# Designing a minibinder against a schistosome dynein light chain

The target was a dynein light chain from the blood fluke family Schistosomatidae. Its binding site centred on an acidic helix, where a proline and a tyrosine offered packing surfaces among the carboxylates, and extended onto nearby loop, strand and helix residues.

Target sequence: MANGMAIDKSRAVIDKSDMLPEMEDDAVYVAANAMEKHNIDMHIASYIKHEFDRKYKPTWNCIVGKNFGSFIHHDRGGFVSFRLNGLNVLLFKLG

Starting minibinder, 93 residues: MEEEEKMFEELYKEMAKLAKEKGVEITESKIKKVVKYALKEGLEKLKSPELALAYARRYTELYLEYRKAMFEGKDAPEILAKMQALLKREFGQ

Predicted structure:
Amino acid sequence: MANGMAIDKSRAVIDKSDMLPEMEDDAVYVAANAMEKHNIDMHIASYIKHEFDRKYKPTWNCIVGKNFGSFIHHDRGGFVSFRLNGLNVLLFKLG
Amino acid sequence: MEEEEKMFEELYKEMAKLAKEKGVEITESKIKKVVKYALKEGLEKLKSPELALAYARRYTELYLEYRKAMFEGKDAPEILAKMQALLKREFGQ
């Protein structure tokens, strides 16, 4: 059997993205891990942001919540918005 | 248009078969999105449909390898680096 923690089996719905396909996959995978480890939205967002800074160079920003509006600027190829486990996740690179 | 759709369908079928052979957990819809992305990128950046197809095939192969590693909980920075440099290092862009 493959490592059971390799990919979270939650079903993500990508709402908007300009990320590379593999980066989108990483965003969902990292978010799933974050949600398994943390119940507080800000801690989930912090986890995701730090993992992306580590893997894809700074500087990433992340917002997590059940309901929010957003209007942001982002670097090209550095944006994804998705829903996972009843939460909205906005992850973007700026700077 | 018809030529590009034929290229897409043939490559998609090839990559779907490869994903099954390698045991990559992935949906048909996701494979189609990746192949479409890669083929569009190749057609925009490269001089011929043949080069575009070669690029799209190589990109999708690397993507599937990376996805499999990720699915197994393995870090694969070498594969990711190859994907990031594919156009520049292997296709002269």

All structures and binding effects described here were predicted by computation, and none was measured.

At the start, Lys30 on binder helix 2 formed salt bridges with target Glu24 and Asp25, while binder Val34 and Tyr37 lay against target Pro21. Binder helix 3 presented Tyr59, Tyr63, Tyr66, Arg67 and Met70 to the acidic helix, and helix 4 contributed Leu80 and Met83. Each variant introduced mutations into the best binder so far, the running best.

## 1. Positions 33 and 59

Swapped into the starting design, arginines in place of Lys33 and Tyr59 were predicted to boost binding. On helix 2, Lys33 had only grazed target Glu24, whereas Arg33 formed a salt bridge with it and a hydrogen bond to target Ser17. On helix 3, Tyr59 had rested on target Pro21 and hydrogen-bonded to Glu22, and Arg59 paired with that glutamate's charge instead. Better charge matching probably helped, although the binder also shifted and its Tyr66 lost contact. Both mutations were carried forward.

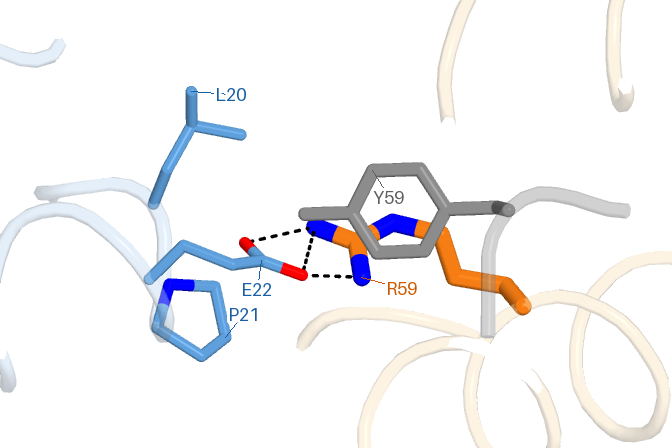
Arginine in place of Tyr59 near target Leu20, Pro21 and Glu22, with the old side chain gray, the new one orange and target residues blue. These views use one predicted model apiece and draw its polar contacts as dashes; the description keeps to bonds found in a majority of the models.

## 2. Positions 33 and 72

With glutamines in place of Arg33 and Glu72, the variant's predicted affinity decreased. Gln33 hydrogen-bonded to target Glu24 but gave up the salt bridge and the bond to target Ser17. Position 72, on helix 3, lost only a marginal contact with target Tyr29, so the missing positive charge was the likelier cause.

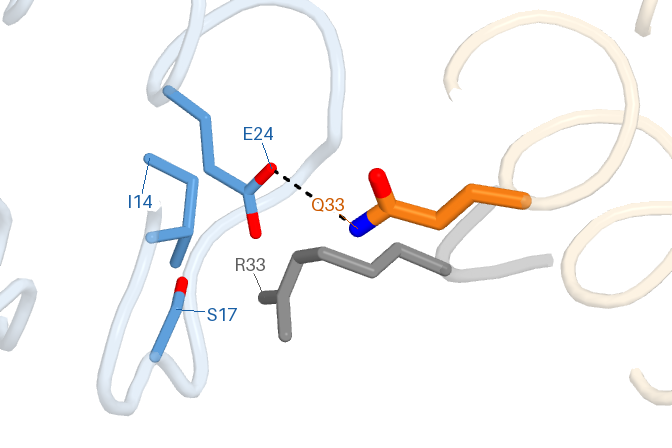
Glutamine in place of Arg33, beside target Ile14, Ser17 and Glu24.

## 3. Positions 71 and 83

When leucine in place of Phe71 and tyrosine in place of Met83 were introduced into the running best, modelled binding declined. On helix 3, Phe71 had spanned target Lys9 and Asp25, but the smaller leucine reached only Lys9. On helix 4, Tyr83 failed to keep methionine's contact with target Glu22. Either mutation could have loosened the fit.

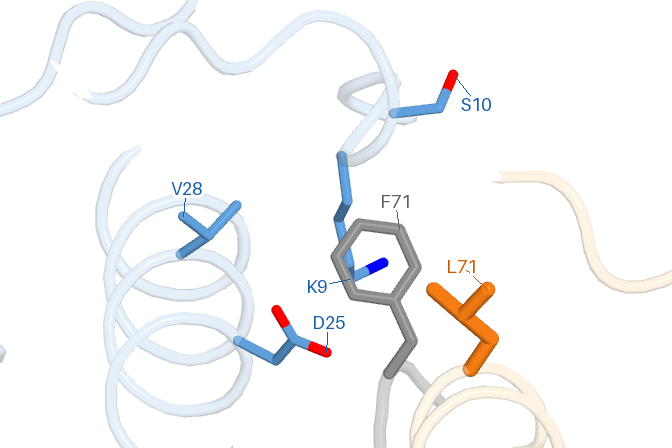
Leucine in place of Phe71, with target Lys9, Ser10, Asp25 and Val28.

## 4. Positions 37 and 67

The variant with phenylalanine in place of Tyr37 and glutamate in place of Arg67 was predicted to bind far less strongly than the running best. Tyr37 had covered target Leu20 and Pro21, and Arg67 had formed a salt bridge with target Asp25. The variant could not be placed reliably, so its contacts were unknown. Reversing the charge opposite an aspartate was plausibly more disruptive than removing a hydroxyl.

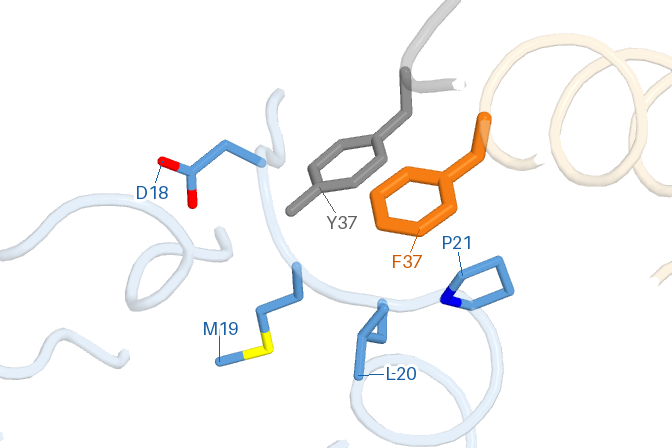
Phenylalanine in place of Tyr37, with target Asp18, Met19, Leu20 and Pro21.

## 5. Positions 59 and 70

Swapped into the running best, glutamate in place of Arg59 and asparagine in place of Met70 severely impaired predicted binding. Both original residues had engaged target Glu22, arginine through charge and methionine through packing. No dependable model of the complex emerged, but Glu59 would be expected to repel that carboxylate, and the short, polar asparagine offered less surface for packing.

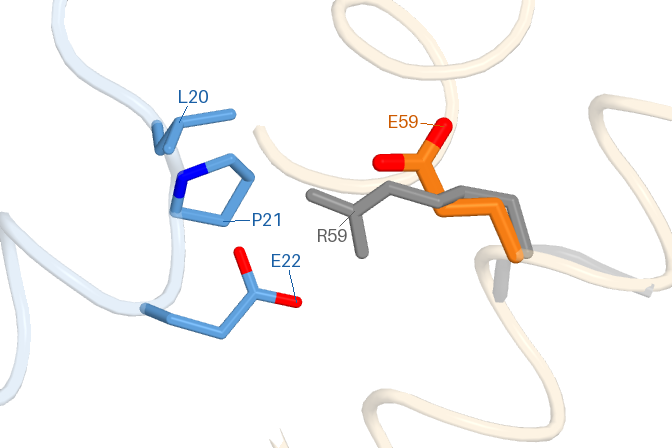
Glutamate in place of Arg59, overlaid on the earlier design's pose near target Leu20, Pro21 and Glu22.

## 6. Positions 30 and 71

With valine in place of Lys30 and aspartate in place of Phe71, computed affinity fell sharply. Lys30 had bridged target Glu24 and Asp25 and hydrogen-bonded to the Pro21 backbone. Valine, short and uncharged, merely brushed Asp25. Binder Asp71 also lost the ring's contacts with target Lys9 and Asp25, so both polar and packing losses probably contributed.

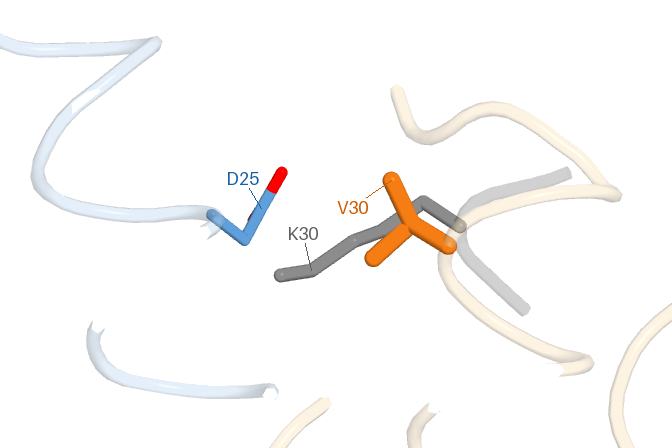
Valine in place of Lys30 near target Asp25, with the old binder overlaid on the new pose.

## 7. Positions 27 and 73

When asparagine in place of Thr27 and tyrosine in place of Gly73 were introduced, predicted binding declined steeply. Both positions lay in loops, where Thr27 had made no lasting contact and Gly73 had scarcely reached target Tyr29. The variant's placement was uncertain, and contacts did not explain the result. One possibility was that the loop needed glycine's backbone freedom.

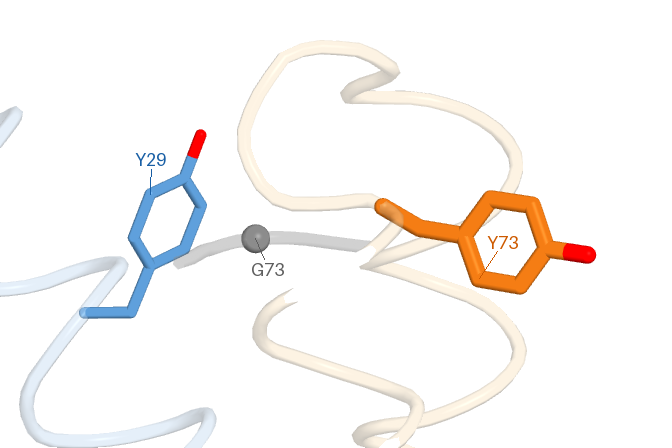
Tyrosine in place of Gly73, overlaid on the earlier design's pose near target Tyr29.

## 8. Positions 66 and 70

The variant with phenylalanine in place of Tyr66 and leucine in place of Met70 was predicted to bind more strongly than the running best. Tyr66 had lacked a steady partner, whereas Phe66 settled against target Glu22. Leu70 traded methionine's contact with Glu22 for packing across target Asp25, Asp26 and Tyr29, and binder Phe71 also reached that tyrosine. The nonpolar pair apparently fitted helix 3 more closely to the target. Both mutations were carried forward.

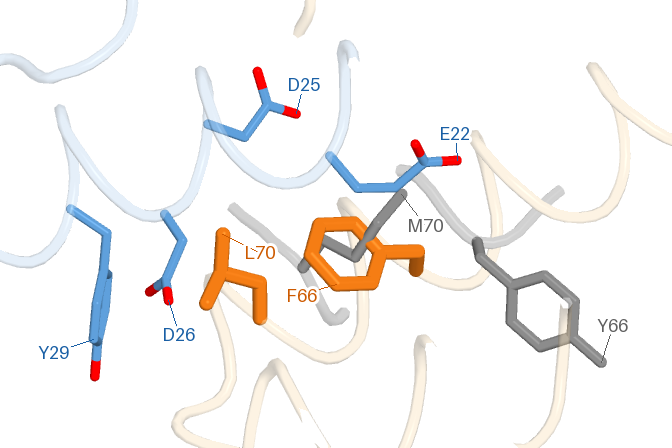
Leucine in place of Met70 and phenylalanine in place of Tyr66, with target Glu22, Asp25, Asp26 and Tyr29.

## 9. Positions 70 and 73

Swapped into the running best, lysine in place of Leu70 and arginine in place of Gly73 impaired modelled binding. Neither new side chain held a steady contact, and leucine's packing against target Asp25, Asp26 and Tyr29 disappeared. Despite the nearby acids, position 70 seemed to reward nonpolar shape more than positive charge.

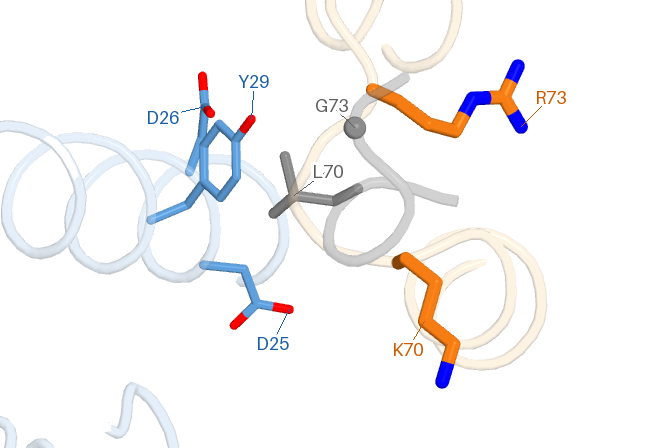
Lysine in place of Leu70 and arginine in place of Gly73, with target Asp25, Asp26 and Tyr29.

## 10. Positions 70 and 84

With methionine in place of Leu70 and arginine in place of Gln84, predicted affinity decreased greatly. Methionine returned to target Glu22, leaving the patch that leucine had covered. Binder Phe66 lost its contact with target Glu22, as did binder Phe71 with target Tyr29. On helix 4, position 84 lost only a faint contact with target Leu20. This pointed to leucine's importance, though an effect of Arg84 could not be excluded.

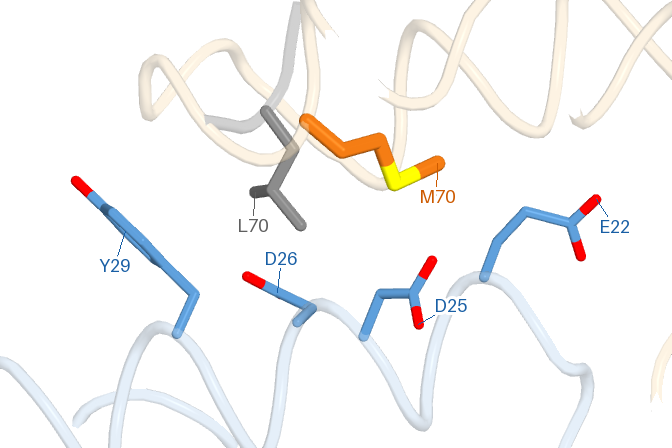
Methionine in place of Leu70, beside target Glu22, Asp25, Asp26 and Tyr29.

## 11. Positions 37 and 70

When arginine in place of Tyr37 and lysine in place of Leu70 were introduced, computed binding declined. Arg37 exchanged ring packing on target Leu20 and Pro21 for a hydrogen bond to the Met19 backbone. Binder Lys70 again found no partner, and binder Phe71 lost its hold on target Lys9 and Tyr29. The new bond apparently did not repay the lost packing.

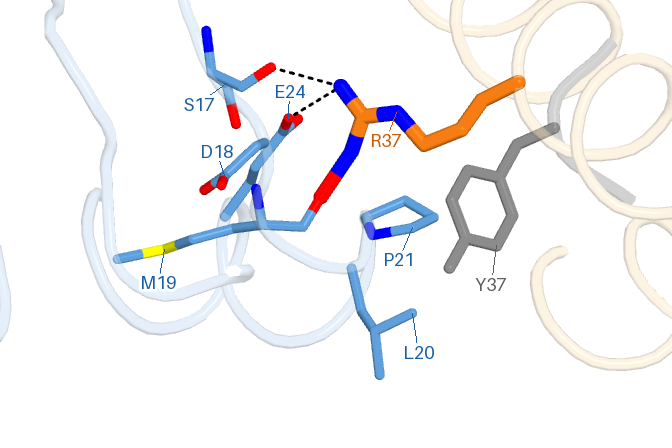
Arginine in place of Tyr37, with target Ser17 through Pro21 and Glu24.

## 12. Positions 33 and 66

The variant with isoleucine in place of Arg33 and methionine in place of Phe66 was expected to bind much less strongly than the running best. Ile33 hardly reached target Glu24 and could form no salt bridge, while Met66 preserved packing against target Glu22. As in variant 2, losing the charge at position 33 was the likeliest explanation, although it was not tested alone.

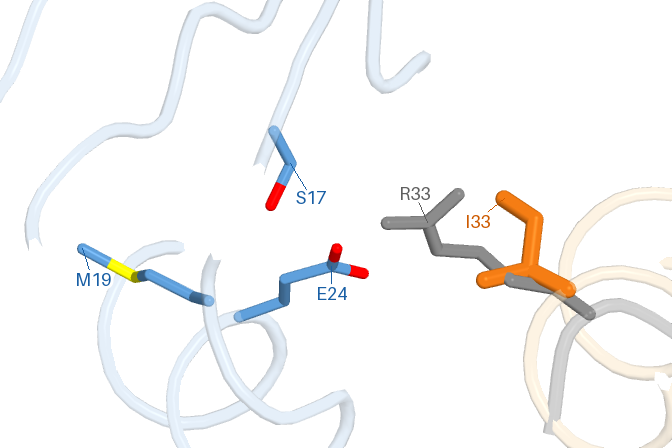
Isoleucine in place of Arg33, near target Ser17, Met19 and Glu24.

## 13. Positions 25 and 63

Swapped into the running best, aspartate in place of Glu25 and glutamate in place of Tyr63 greatly impaired predicted binding. Shortening binder loop residue 25 withdrew a negative charge from target Asp8. However, Tyr63 had lain across target Pro21, Glu22 and Asp25, hydrogen-bonding to the last. Glu63 packed only against Glu22 and brought its charge close to both acids. Repulsion and lost packing probably outweighed any relief in the loop.

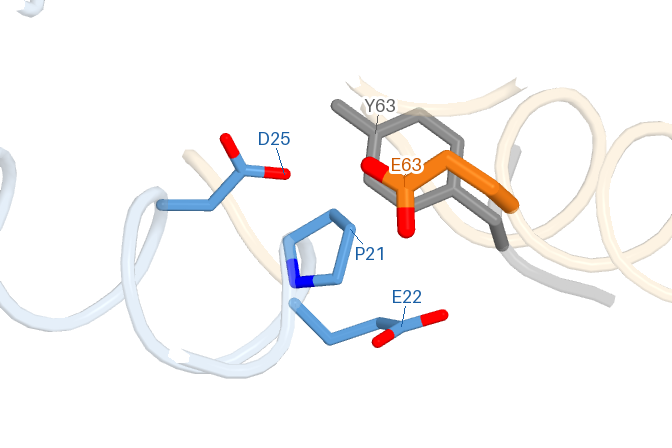
Glutamate in place of Tyr63, with target Pro21, Glu22 and Asp25.

## 14. Positions 63 and 84

With phenylalanine in place of Tyr63 and leucine in place of Gln84, predicted affinity was roughly maintained. Phe63 lost the hydrogen bond to target Asp25 but still covered Pro21, Glu22 and Asp25, suggesting that the ring mattered more than its hydroxyl. Leu84, like glutamine, only skimmed target Leu20. Neither mutation was kept.

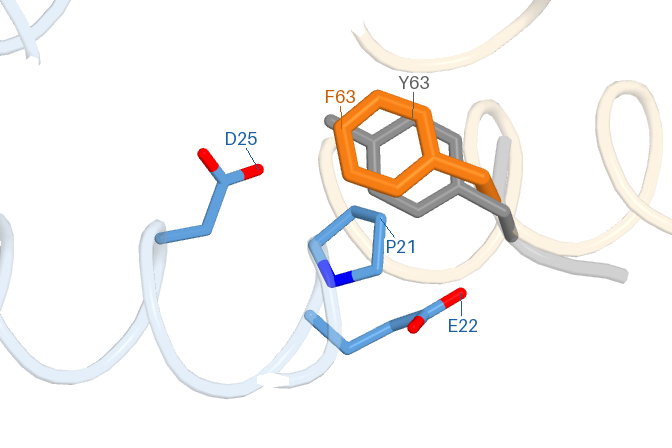
Phenylalanine in place of Tyr63, beside target Pro21, Glu22 and Asp25.

## 15. Positions 30 and 83

When arginine in place of Lys30 and glutamine in place of Met83 were introduced, modelled binding improved. Arg30 retained the salt bridges to target Glu24 and Asp25 and the bond to the Pro21 backbone, and added packing against Glu24. Binder Thr27 also met target Ser10. Because Gln83 largely withdrew from target Glu22, arginine's broader charged group was the more plausible source of the gain. Both mutations were carried forward.

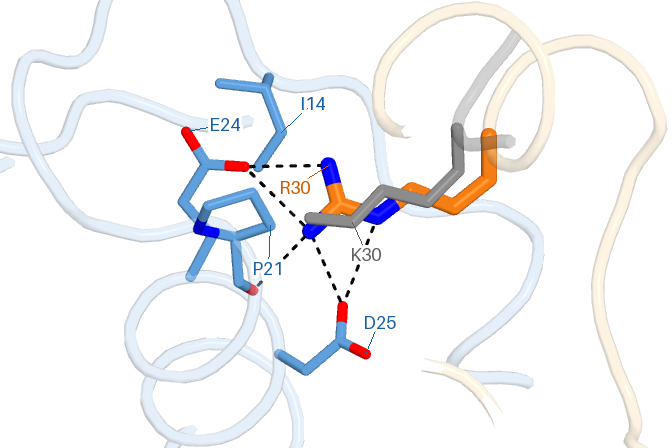
Arginine in place of Lys30, with target Ile14, Pro21, Glu24 and Asp25.

## 16. Positions 63 and 76

The variant with lysine in place of Tyr63 and serine in place of Ala76 was predicted to bind far less strongly than the running best. Lys63 still lay against target Pro21 and Glu22, and a salt bridge replaced tyrosine's contacts with target Asp25. On helix 4, Ser76 hydrogen-bonded to target Asp26, where alanine had packed. These reasonable contacts did not explain the loss. Perhaps they failed to repay the cost of stripping water from polar groups.

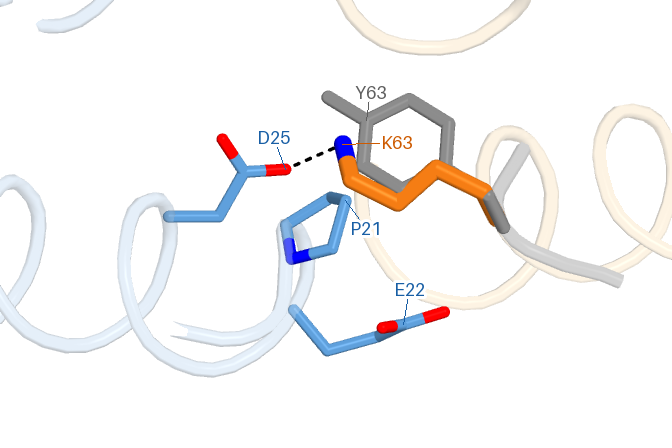
Lysine in place of Tyr63, near target Pro21, Glu22 and Asp25.

## What the target wanted from a binder

Variant 15 was the overall best and was predicted to bind far better than the starting design. It carried Arg30, Arg33, Arg59, Phe66, Leu70 and Gln83.

Final sequence: MEEEEKMFEELYKEMAKLAKEKGVEITESRIKRVVKYALKEGLEKLKSPELALAYARRRTELYLEFRKALFEGKDAPEILAKQQALLKREFGQ

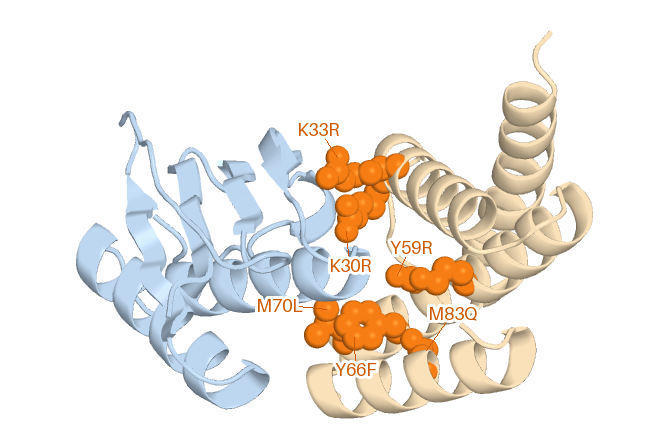
The final complex, with the target pale blue, the binder pale orange and side chains that differ from the start as orange spheres.

The predictions favored long, positive side chains facing the target's acids: binder Arg30 at Glu24 and Asp25, Arg33 at Glu24, Arg59 at Glu22, and Arg67 at Asp25. Alongside them, they favored close packing, especially an aromatic ring at binder position 63 over target Pro21, Glu22 and Asp25, and leucine at position 70 against target Asp25, Asp26 and Tyr29. Rings at binder positions 37, 66 and 71 extended this surface. Because mutations came in pairs, these individual preferences remained inferences.

The predictions argued against acidic residues at binder positions 59, 63, 67 and 71, against removing the charge at 30 or 33, and more tentatively against bulky replacements for Gly73. Even on this acidic site, they disfavored variants that traded the packing at position 63 or 70 for lysine's positive charge.